# Reading a nanobody interface on a defensin-like protein

The surface this nanobody covers is a set of strands and an adjoining loop on a defensin-like protein from Kalanchoe fedtschenkoi, possibly one domain of a larger chain. It mixes hydrophobic side chains with exposed backbone. All structures and binding effects here come from computation, not experiment.

Target sequence: MSYARKMCTLGIGVCGDNCNSLCKQQNPESEGYCNTDTQIPLCFCVYPCGPPDPPPTCRGGTGACDACGDPCCNERCARSYPGGTGACELVYSGVSGCYCYYPC

Starting nanobody: QVQLVESGGGSVQAGGSLRLSCVASGDISNIFVMGWFRQAPGKEREGVAALSRADGAPYYADSVKGRFTVSLDNAKNTVYLQMNSLKPEDTALYYCAAFERVLGEYSGKGPEIYWGQGTQVTVSA

Modelled complex:
Amino acid sequence: MSYARKMCTLGIGVCGDNCNSLCKQQNPESEGYCNTDTQIPLCFCVYPCGPPDPPPTCRGGTGACDACGDPCCNERCARSYPGGTGACELVYSGVSGCYCYYPC
Amino acid sequence: QVQLVESGGGSVQAGGSLRLSCVASGDISNIFVMGWFRQAPGKEREGVAALSRADGAPYYADSVKGRFTVSLDNAKNTVYLQMNSLKPEDTALYYCAAFERVLGEYSGKGPEIYWGQGTQVTVSA
């Protein structure tokens, strides 16, 4: 389900020390970089231009896993958090904890 | 389409001066940088000087700093190169270049570059 957010570029001029700051002045989400492929250093702004990223996902432990394993952990997380899912993850050799992932 | 027409090349003795001009015409709405490159016989083409069409500090190659001045008249769509204290090493074919901004999705491709036909500068000892 993971793919990179669409990124766009805009050339704004000859590159100086202020390239990144000029890019952020126009768009705070942009990053500026100097491209020297043409031997003239050019300032380009790269910025997100697709849909916003989905809401962040939070993670939390909910105790040890039992013999049921992942299905029971997942059910526990779904009950505890709207939209939550869960899986058993190793904490120590031979010891697993139930960890929940949920929109926050 | 962008068309670039250079003028001002010629022969001078070392220590002399020349002023190159390059007029841009056509659909120049997406040109964001204009400048000058040069190519001496047996050498690769190198960037000499450039300016943003917006405000900004110019670029100069180290070999020409303090001797060459690039300027731009946006009303006339003309870029100039004032070359002072010329040296035999400055002998080359000088090309005007215009850089078209790439708009839209990032693809890793650099800008499109339009080139003039070049104007010869010859500096004799």

Residues are numbered sequentially along each chain, without an antibody numbering scheme. At the start, the binder's CDR1 and CDR2 cover the target's G11 to V14, its framework and CDR2 meet the target loop at T38 to P41, and its CDR3 runs along the target's K6 to T9 and over L42 and F44. Each round makes substitutions in the binder and compares the result with the working design, the best so far.

## Round 1

F32->W and Y59->D come together. In CDR1, F32 lies across the target's G11, I12, G13, L42 and F44, while Y59 in CDR2 rests against the target's I40 and P41.

The model finds the variant far less likely to bind, and it is dropped. No reliable placement emerges, so the new contacts are unknown. Tryptophan may be too bulky, or aspartate may suit its hydrophobic neighbours poorly.

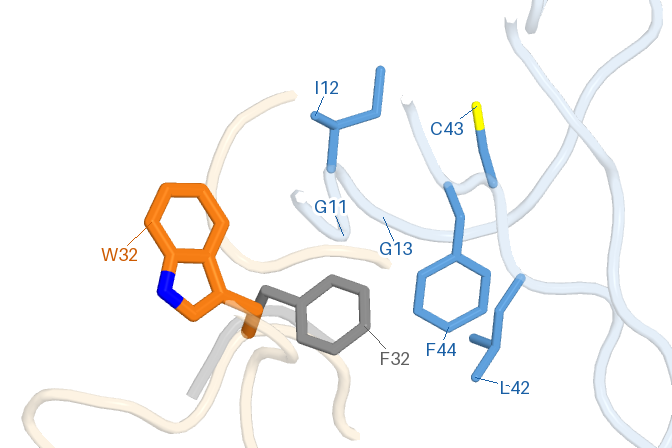
F32->W beside target G11, I12, G13, L42 and F44, with the old side chain gray, the new one orange and target residues blue. The close-ups each come from a single predicted structure, whose polar contacts are dashed; some don't hold up in repeat predictions, and the text doesn't count them.

## Round 2

L51->I and S52->T alter adjacent CDR2 positions. L51 only grazes the target's V14, and S52 hydrogen-bonds to that residue's backbone.

By the model, this pair is more likely to bind, and it becomes the working design. T52 keeps the hydrogen bond and adds contact with target G13, I51 stays marginal, and the binder's Y59 now reaches target V14. Threonine offers a methyl group without giving up the hydroxyl, a plausible benefit, though neither substitution is tested alone.

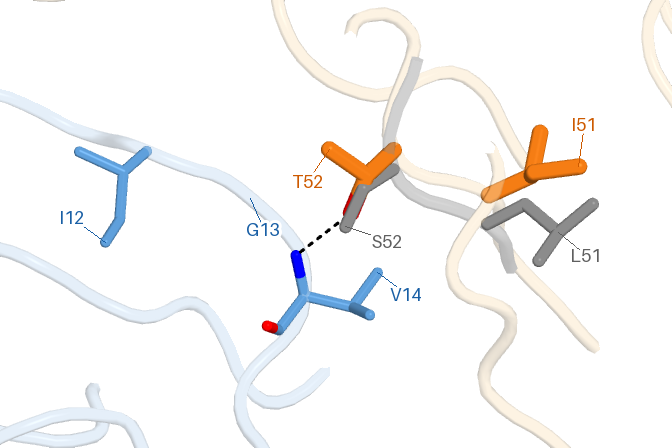
S52->T and L51->I near target I12, G13 and V14.

## Round 3

A50->T enlarges a small CDR2 side chain that sits against the target's I40.

The modelled likelihood of binding falls sharply, so alanine stays. The variant has no dependable pose to inspect. Probably the space beside target I40 fits a methyl group but not a branched, partly polar side chain.

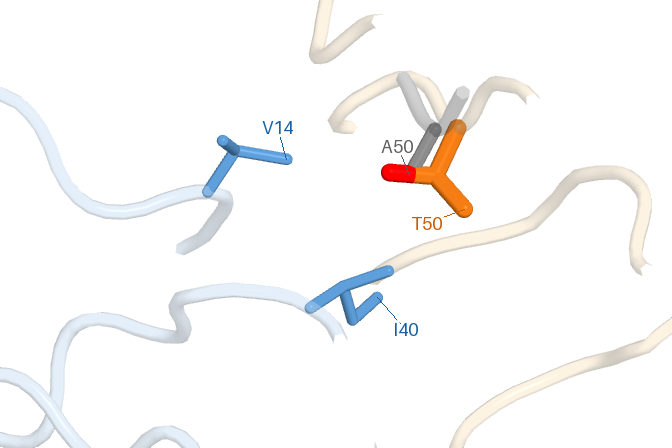
A50->T with target V14 and I40.

## Round 4

F32->L replaces the CDR1 ring that now touches the target's G11, I12, G13 and F44.

The model rates binding about as likely as before, and F32 is retained. Leucine still covers target G11 to G13 but misses F44, while the binder's P111 shifts from target F44 to T38. Hydrophobic cover of this glycine-rich stretch may matter more than aromaticity.

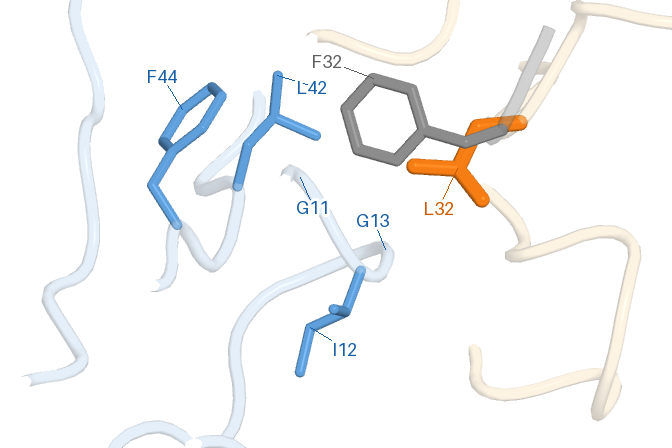
F32->L beside target G11, I12, G13, L42 and F44.

## Round 5

P111->F changes a CDR3 proline lying against the target's L42 and F44.

This variant is more likely to bind, according to the model, and takes over as the working design. F111 holds both contacts and extends to target T38. The added reach could help, but so could freeing the loop from proline's backbone constraint.

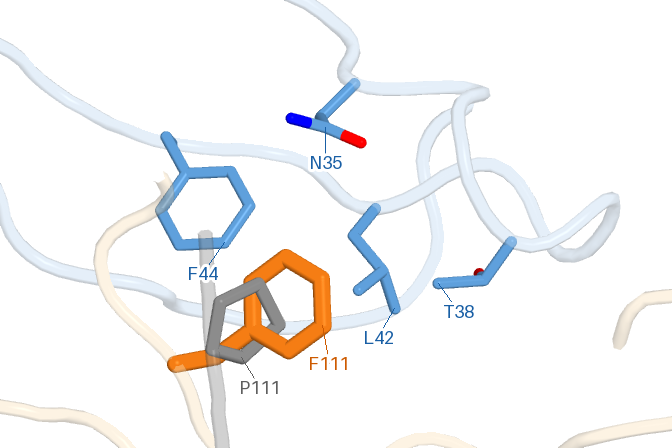
P111->F among target N35, T38, L42 and F44.

## Round 6

I113->L swaps isomers late in CDR3, where isoleucine only brushes the target's T38.

Predicted binding is essentially unchanged, and the substitution is set aside. Leucine is just as peripheral, which probably explains why moving the branch point matters so little.

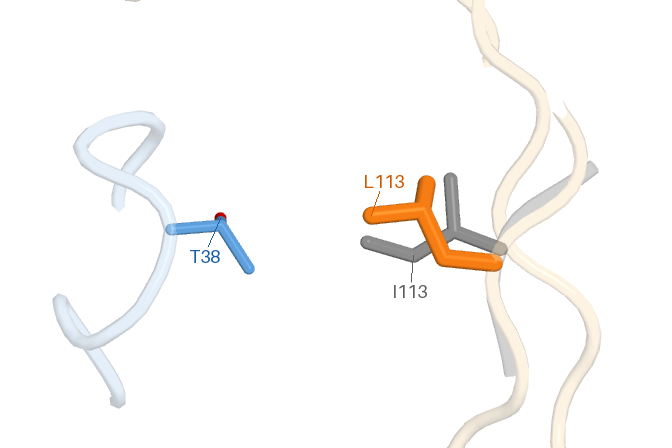
I113->L near target T38.

## Round 7

R101->K is paired with I113->L. In CDR3, R101 leans on the target's L10 and hydrogen-bonds to the backbone of G11, while I113 skims target T38.

The pair is about equally likely to bind in the model and is not adopted. K101 loses the hydrogen bond and only grazes target L10 and G11, L113 remains marginal, and the binder's E105 forms a salt bridge with target K6. That bridge may compensate, or a long, positive side chain may be enough at 101.

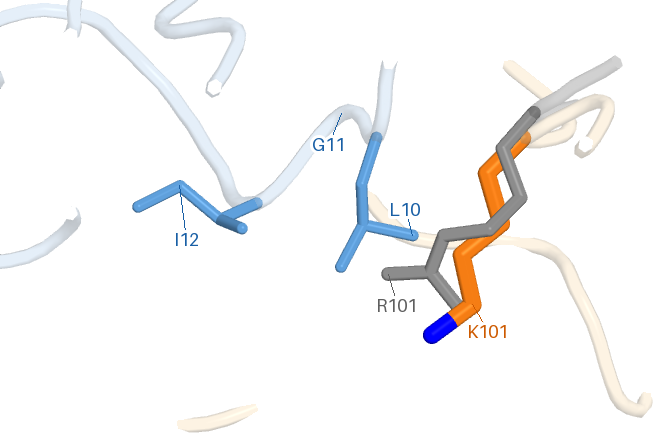
R101->K beside target L10, G11 and I12.

## Round 8

G110->S and F111->E make the CDR3 loop more polar. G110 has faint contact with the target's T9 and F44, and F111 covers target T38, L42 and F44.

The model sees no real difference in the likelihood of binding, so the working design stands. Both new residues touch target F44, but position 111 gives up T38 and L42, and the binder's F37 also leaves target T38. Unless serine offsets a loss, the ring at 111 is less important than its contacts suggest.

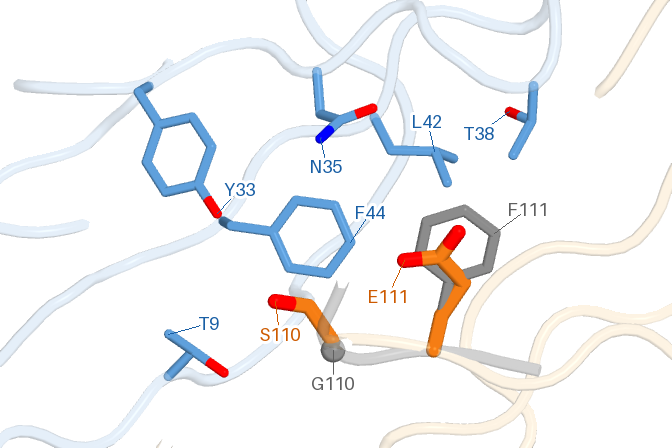
F111->E and G110->S with target T9, T38, L42 and F44.

## Round 9

T52->L and R101->A affect CDR2 and CDR3. T52 touches the target's G13 and bonds to the backbone of V14, while R101 touches target L10 and bonds to the backbone of G11.

Binding becomes much less likely by the model, and both are rejected. The complex cannot be placed with confidence. Neither new side chain can hydrogen-bond, leucine adds bulk and alanine removes reach, but these possible costs cannot be separated.

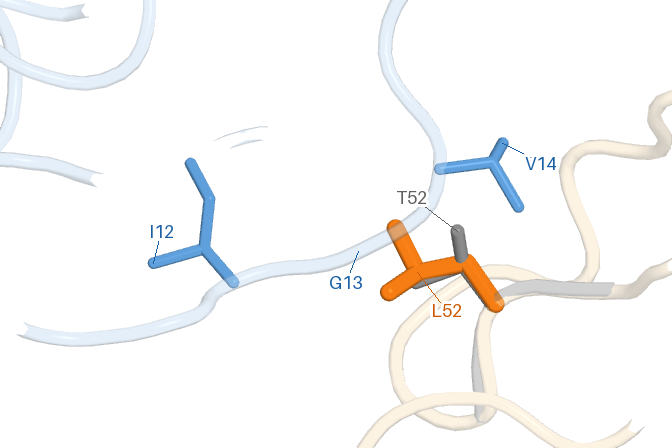
T52->L, overlaid on the earlier design's pose, near target I12, G13 and V14.

## Round 10

R101->V alone replaces the arginine that meets the target's L10 and the backbone of G11.

The model judges this variant less likely to bind, and arginine remains. Valine keeps the contact with target L10 but loses the hydrogen bond. Because lysine also lost that bond without an evident penalty, length or positive charge may be what valine lacks.

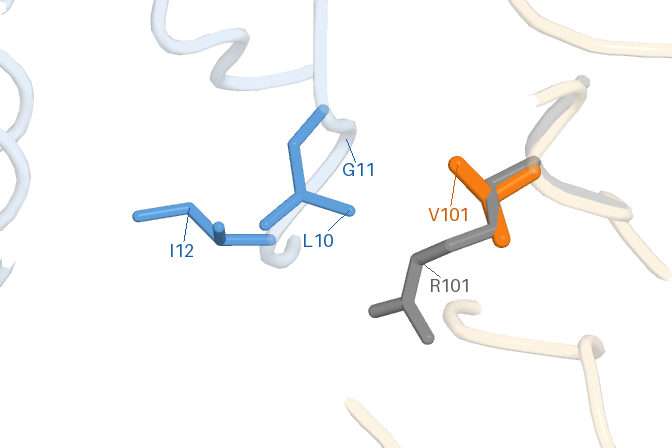
R101->V beside target L10, G11 and I12.

## Round 11

V33->I accompanies Y59->S. The binder's V33, in CDR1, contacts the target's G13, V14 and L42, and its Y59 spans target V14, I40 and P41.

Together they make binding far less likely in the model and are discarded. S59 reaches only target V14, and both I33 and the binder's F32 lose target L42, although the salt bridge from binder E105 to target K6 appears. Uncovering these hydrophobic residues is a likely cause, and either substitution could contribute.

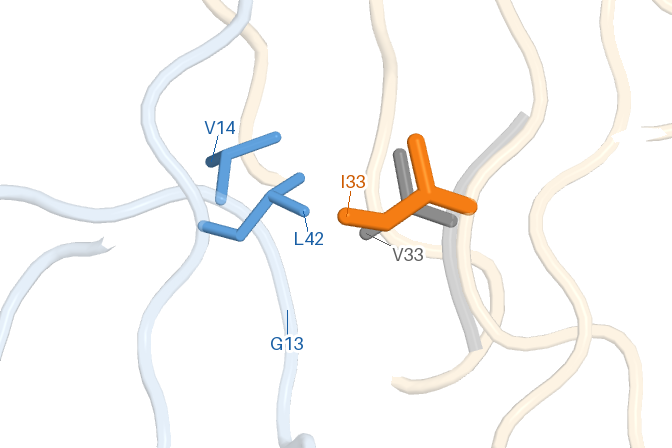
V33->I with target G13, V14 and L42.

## Round 12

Y106->W and G110->A enlarge two CDR3 residues. Y106 currently has only light contact with the target's M7 and T9, and G110 with target T9 and F44.

Neither more nor less likely to bind by the model, the variant is left behind. W106 makes a backbone-to-backbone hydrogen bond with target M7 and touches T9, A110 meets target F44, and binder E105 again pairs with target K6. The contacts do not explain why these additions bring no gain.

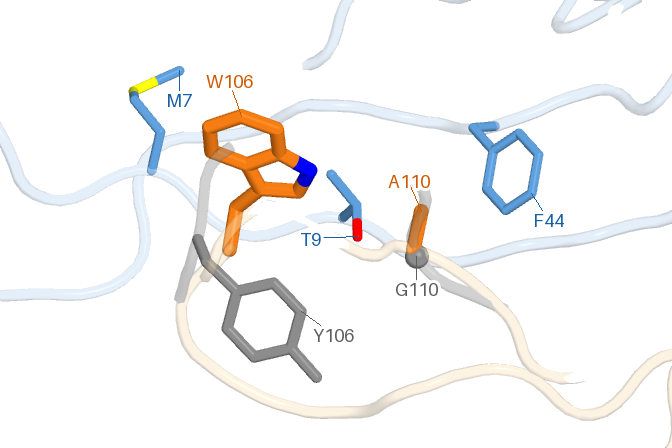
Y106->W and G110->A near target M7, T9 and F44.

## Round 13

E100->Q removes a negative charge from a CDR3 residue with no lasting target contact.

The modelled chance of binding holds level, and E100 stays. Glutamine does not engage the target either, so this charge seems to matter little.

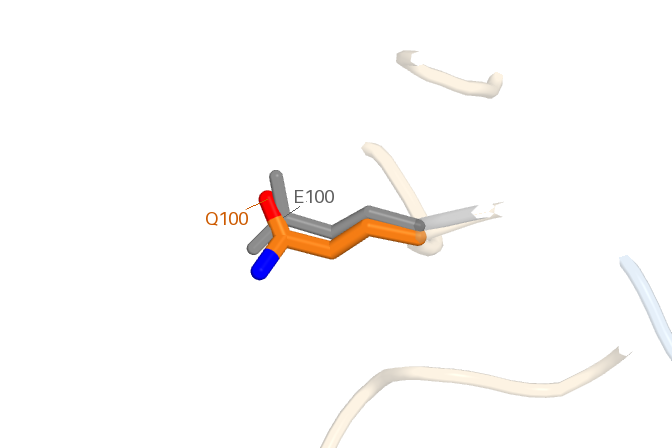
E100->Q, with no target residue close enough to draw.

## Round 14

Y59->H is combined with K109->R. Y59 covers the target's V14, I40 and P41, while K109 in CDR3 just reaches target N35 and F44.

For the model, binding is about as likely as before, and neither is kept. H59 retains target V14 and P41 but not I40, and R109 only skims target Y33, N35 and F44. A flat ring may preserve enough cover at 59, unlike the smaller aspartate and serine, though each came with another substitution.

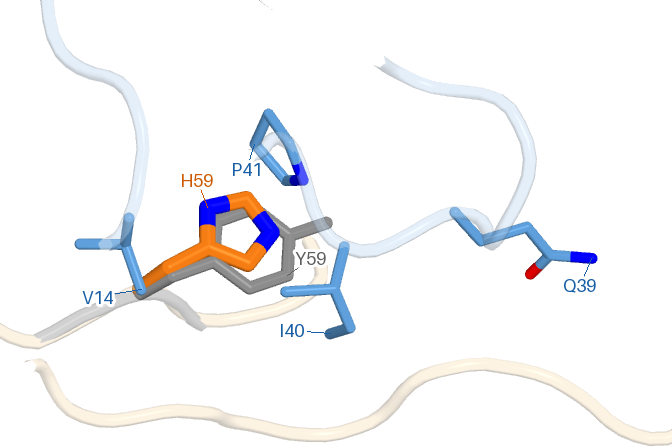
Y59->H beside target V14, Q39, I40 and P41.

## Round 15

G110->W comes with I113->L. G110, lacking a side chain, scarcely meets the target's T9 and F44, and I113 is at the fringe near target T38.

The result is more likely to bind, by the model, and both substitutions enter the working design. W110 spreads over target T9, Y33, F44 and V46, while L113 stays peripheral. The binder loses R45's backbone hydrogen bond to target Q39 and F99's contact with target T38. Since I113->L alone was neutral, tryptophan probably supplies the gain, covering a largely hydrophobic patch too broad for serine or alanine.

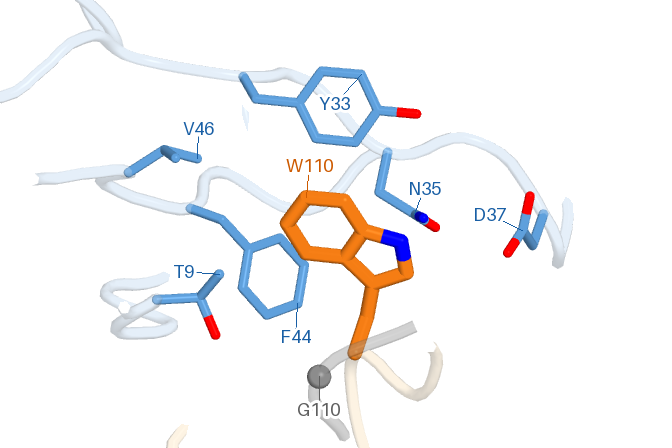
G110->W against target T9, Y33, F44 and V46.

## Round 16

V33->F and F99->Y add bulk in CDR1 and CDR3. The binder's V33 touches the target's G13, V14 and L42, and its F99 also touches target L42.

The model now considers binding less likely, so both are reverted. F33 adds target I40, Y99 touches and hydrogen-bonds to target T38, and binder R45 regains its bond to target Q39. However, binder F32 loses target I12 and G13, and binder Y59 loses a hydrogen bond to the backbone of target Q39. The extra bulk may be displacing useful neighbours.

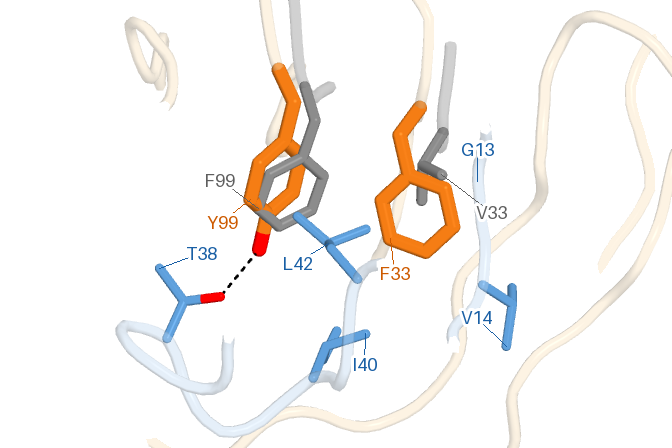
V33->F and F99->Y among target G13, V14, T38, I40 and L42.

## Round 17

F111->Q puts a polar side chain where the ring covers the target's T38, L42 and F44.

Little changes in the predicted likelihood of binding, and F111 is retained. Glutamine touches only target F44. The binder's F99 recovers target T38, and its R45 bonds to target Q39 while its Y59 stops doing so. With glutamate also tolerated, the gain in round 5 may owe more to removing proline than to adding a ring.

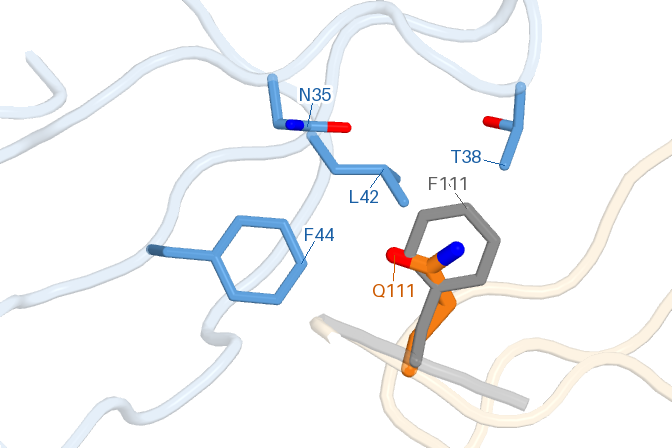
F111->Q with target N35, T38, L42 and F44.

## Round 18

E105->I replaces the CDR3 glutamate lying alongside the target's K6.

By the model, the variant is about as likely to bind, so glutamate stays. Isoleucine also lies against target K6, presumably along its hydrocarbon stem. The intermittent salt bridge therefore looks dispensable.

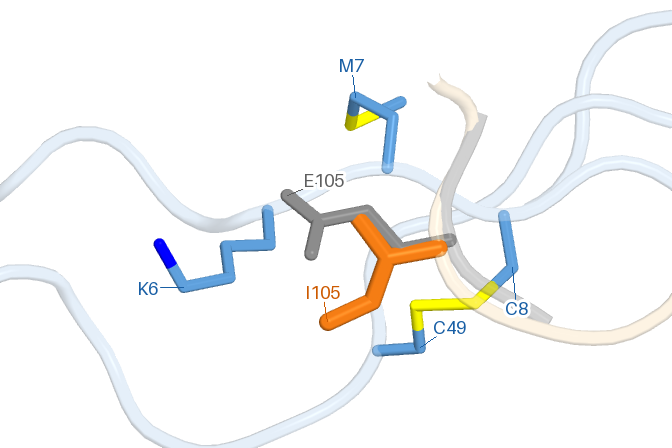
E105->I near target K6, M7, C8 and C49.

## Round 19

Y106->L and L113->Y both fall in CDR3. Y106 pairs its backbone with that of the target's M7 and touches T9, while L113 grazes target T38.

This combination is less likely to bind in the model and is not carried forward. L106 keeps the backbone bond but trades target T9 for M7 and V46, and Y113 has no stable contact. Binder R45 and F99 regain target Q39 and T38, respectively. Losing the aromatic ring at 106 may hurt, but the tyrosine at 113 could also be responsible.

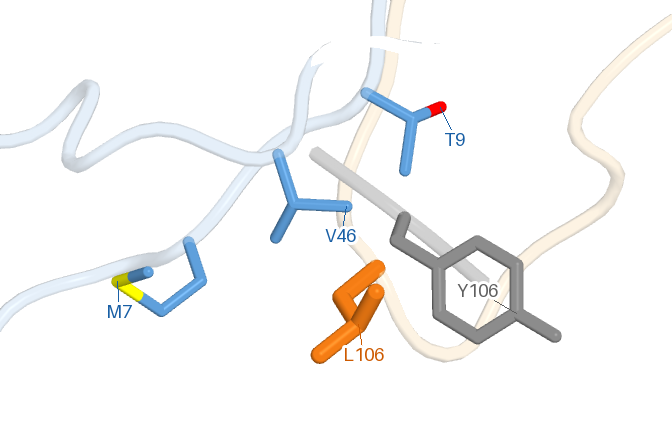
Y106->L beside target M7, T9 and V46.

## What this target wants from a binder

The best design is the one from round 15, carrying L51->I, S52->T, G110->W, P111->F and I113->L. By the model, it is far more likely to bind than the starting nanobody, and its interface is predicted with confidence.

Final nanobody: QVQLVESGGGSVQAGGSLRLSCVASGDISNIFVMGWFRQAPGKEREGVAAITRADGAPYYADSVKGRFTVSLDNAKNTVYLQMNSLKPEDTALYYCAAFERVLGEYSGKWFELYWGQGTQVTVSA

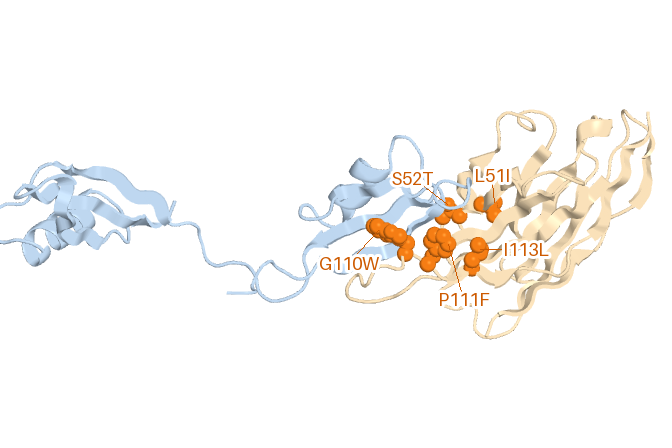
The whole final complex, with the target pale blue, the binder pale orange and side chains that differ from the start as orange spheres.

The predictions favor a closely fitted hydrophobic centre. On the binder, that means phenylalanine or leucine at 32 over target G11 to G13, valine at 33 and phenylalanine at 99 against target L42, and alanine at 50 beside target I40. They also favor a ring at binder position 59 over target V14 and P41, and tryptophan at 110 across target T9, Y33, F44 and V46.

Along the target's exposed backbone, the favored binder has threonine at 52 bonding to V14, a long, positive side chain at 101 near L10 and G11, and an aromatic residue at 106 whose backbone pairs with M7. Binder positions 100, 105 and 111 appear more forgiving, although proline at 111 fares worse than phenylalanine.

The clearest substitutions to avoid are threonine at binder position 50 and valine at 101. Extra bulk at 32, 33, 52 or 99, small polar residues at 59, and leucine at 106 with tyrosine at 113 are also disfavored, though only paired substitutions support those cautions. Added contacts alone do not guarantee better predicted binding, especially when neighbouring residues lose theirs.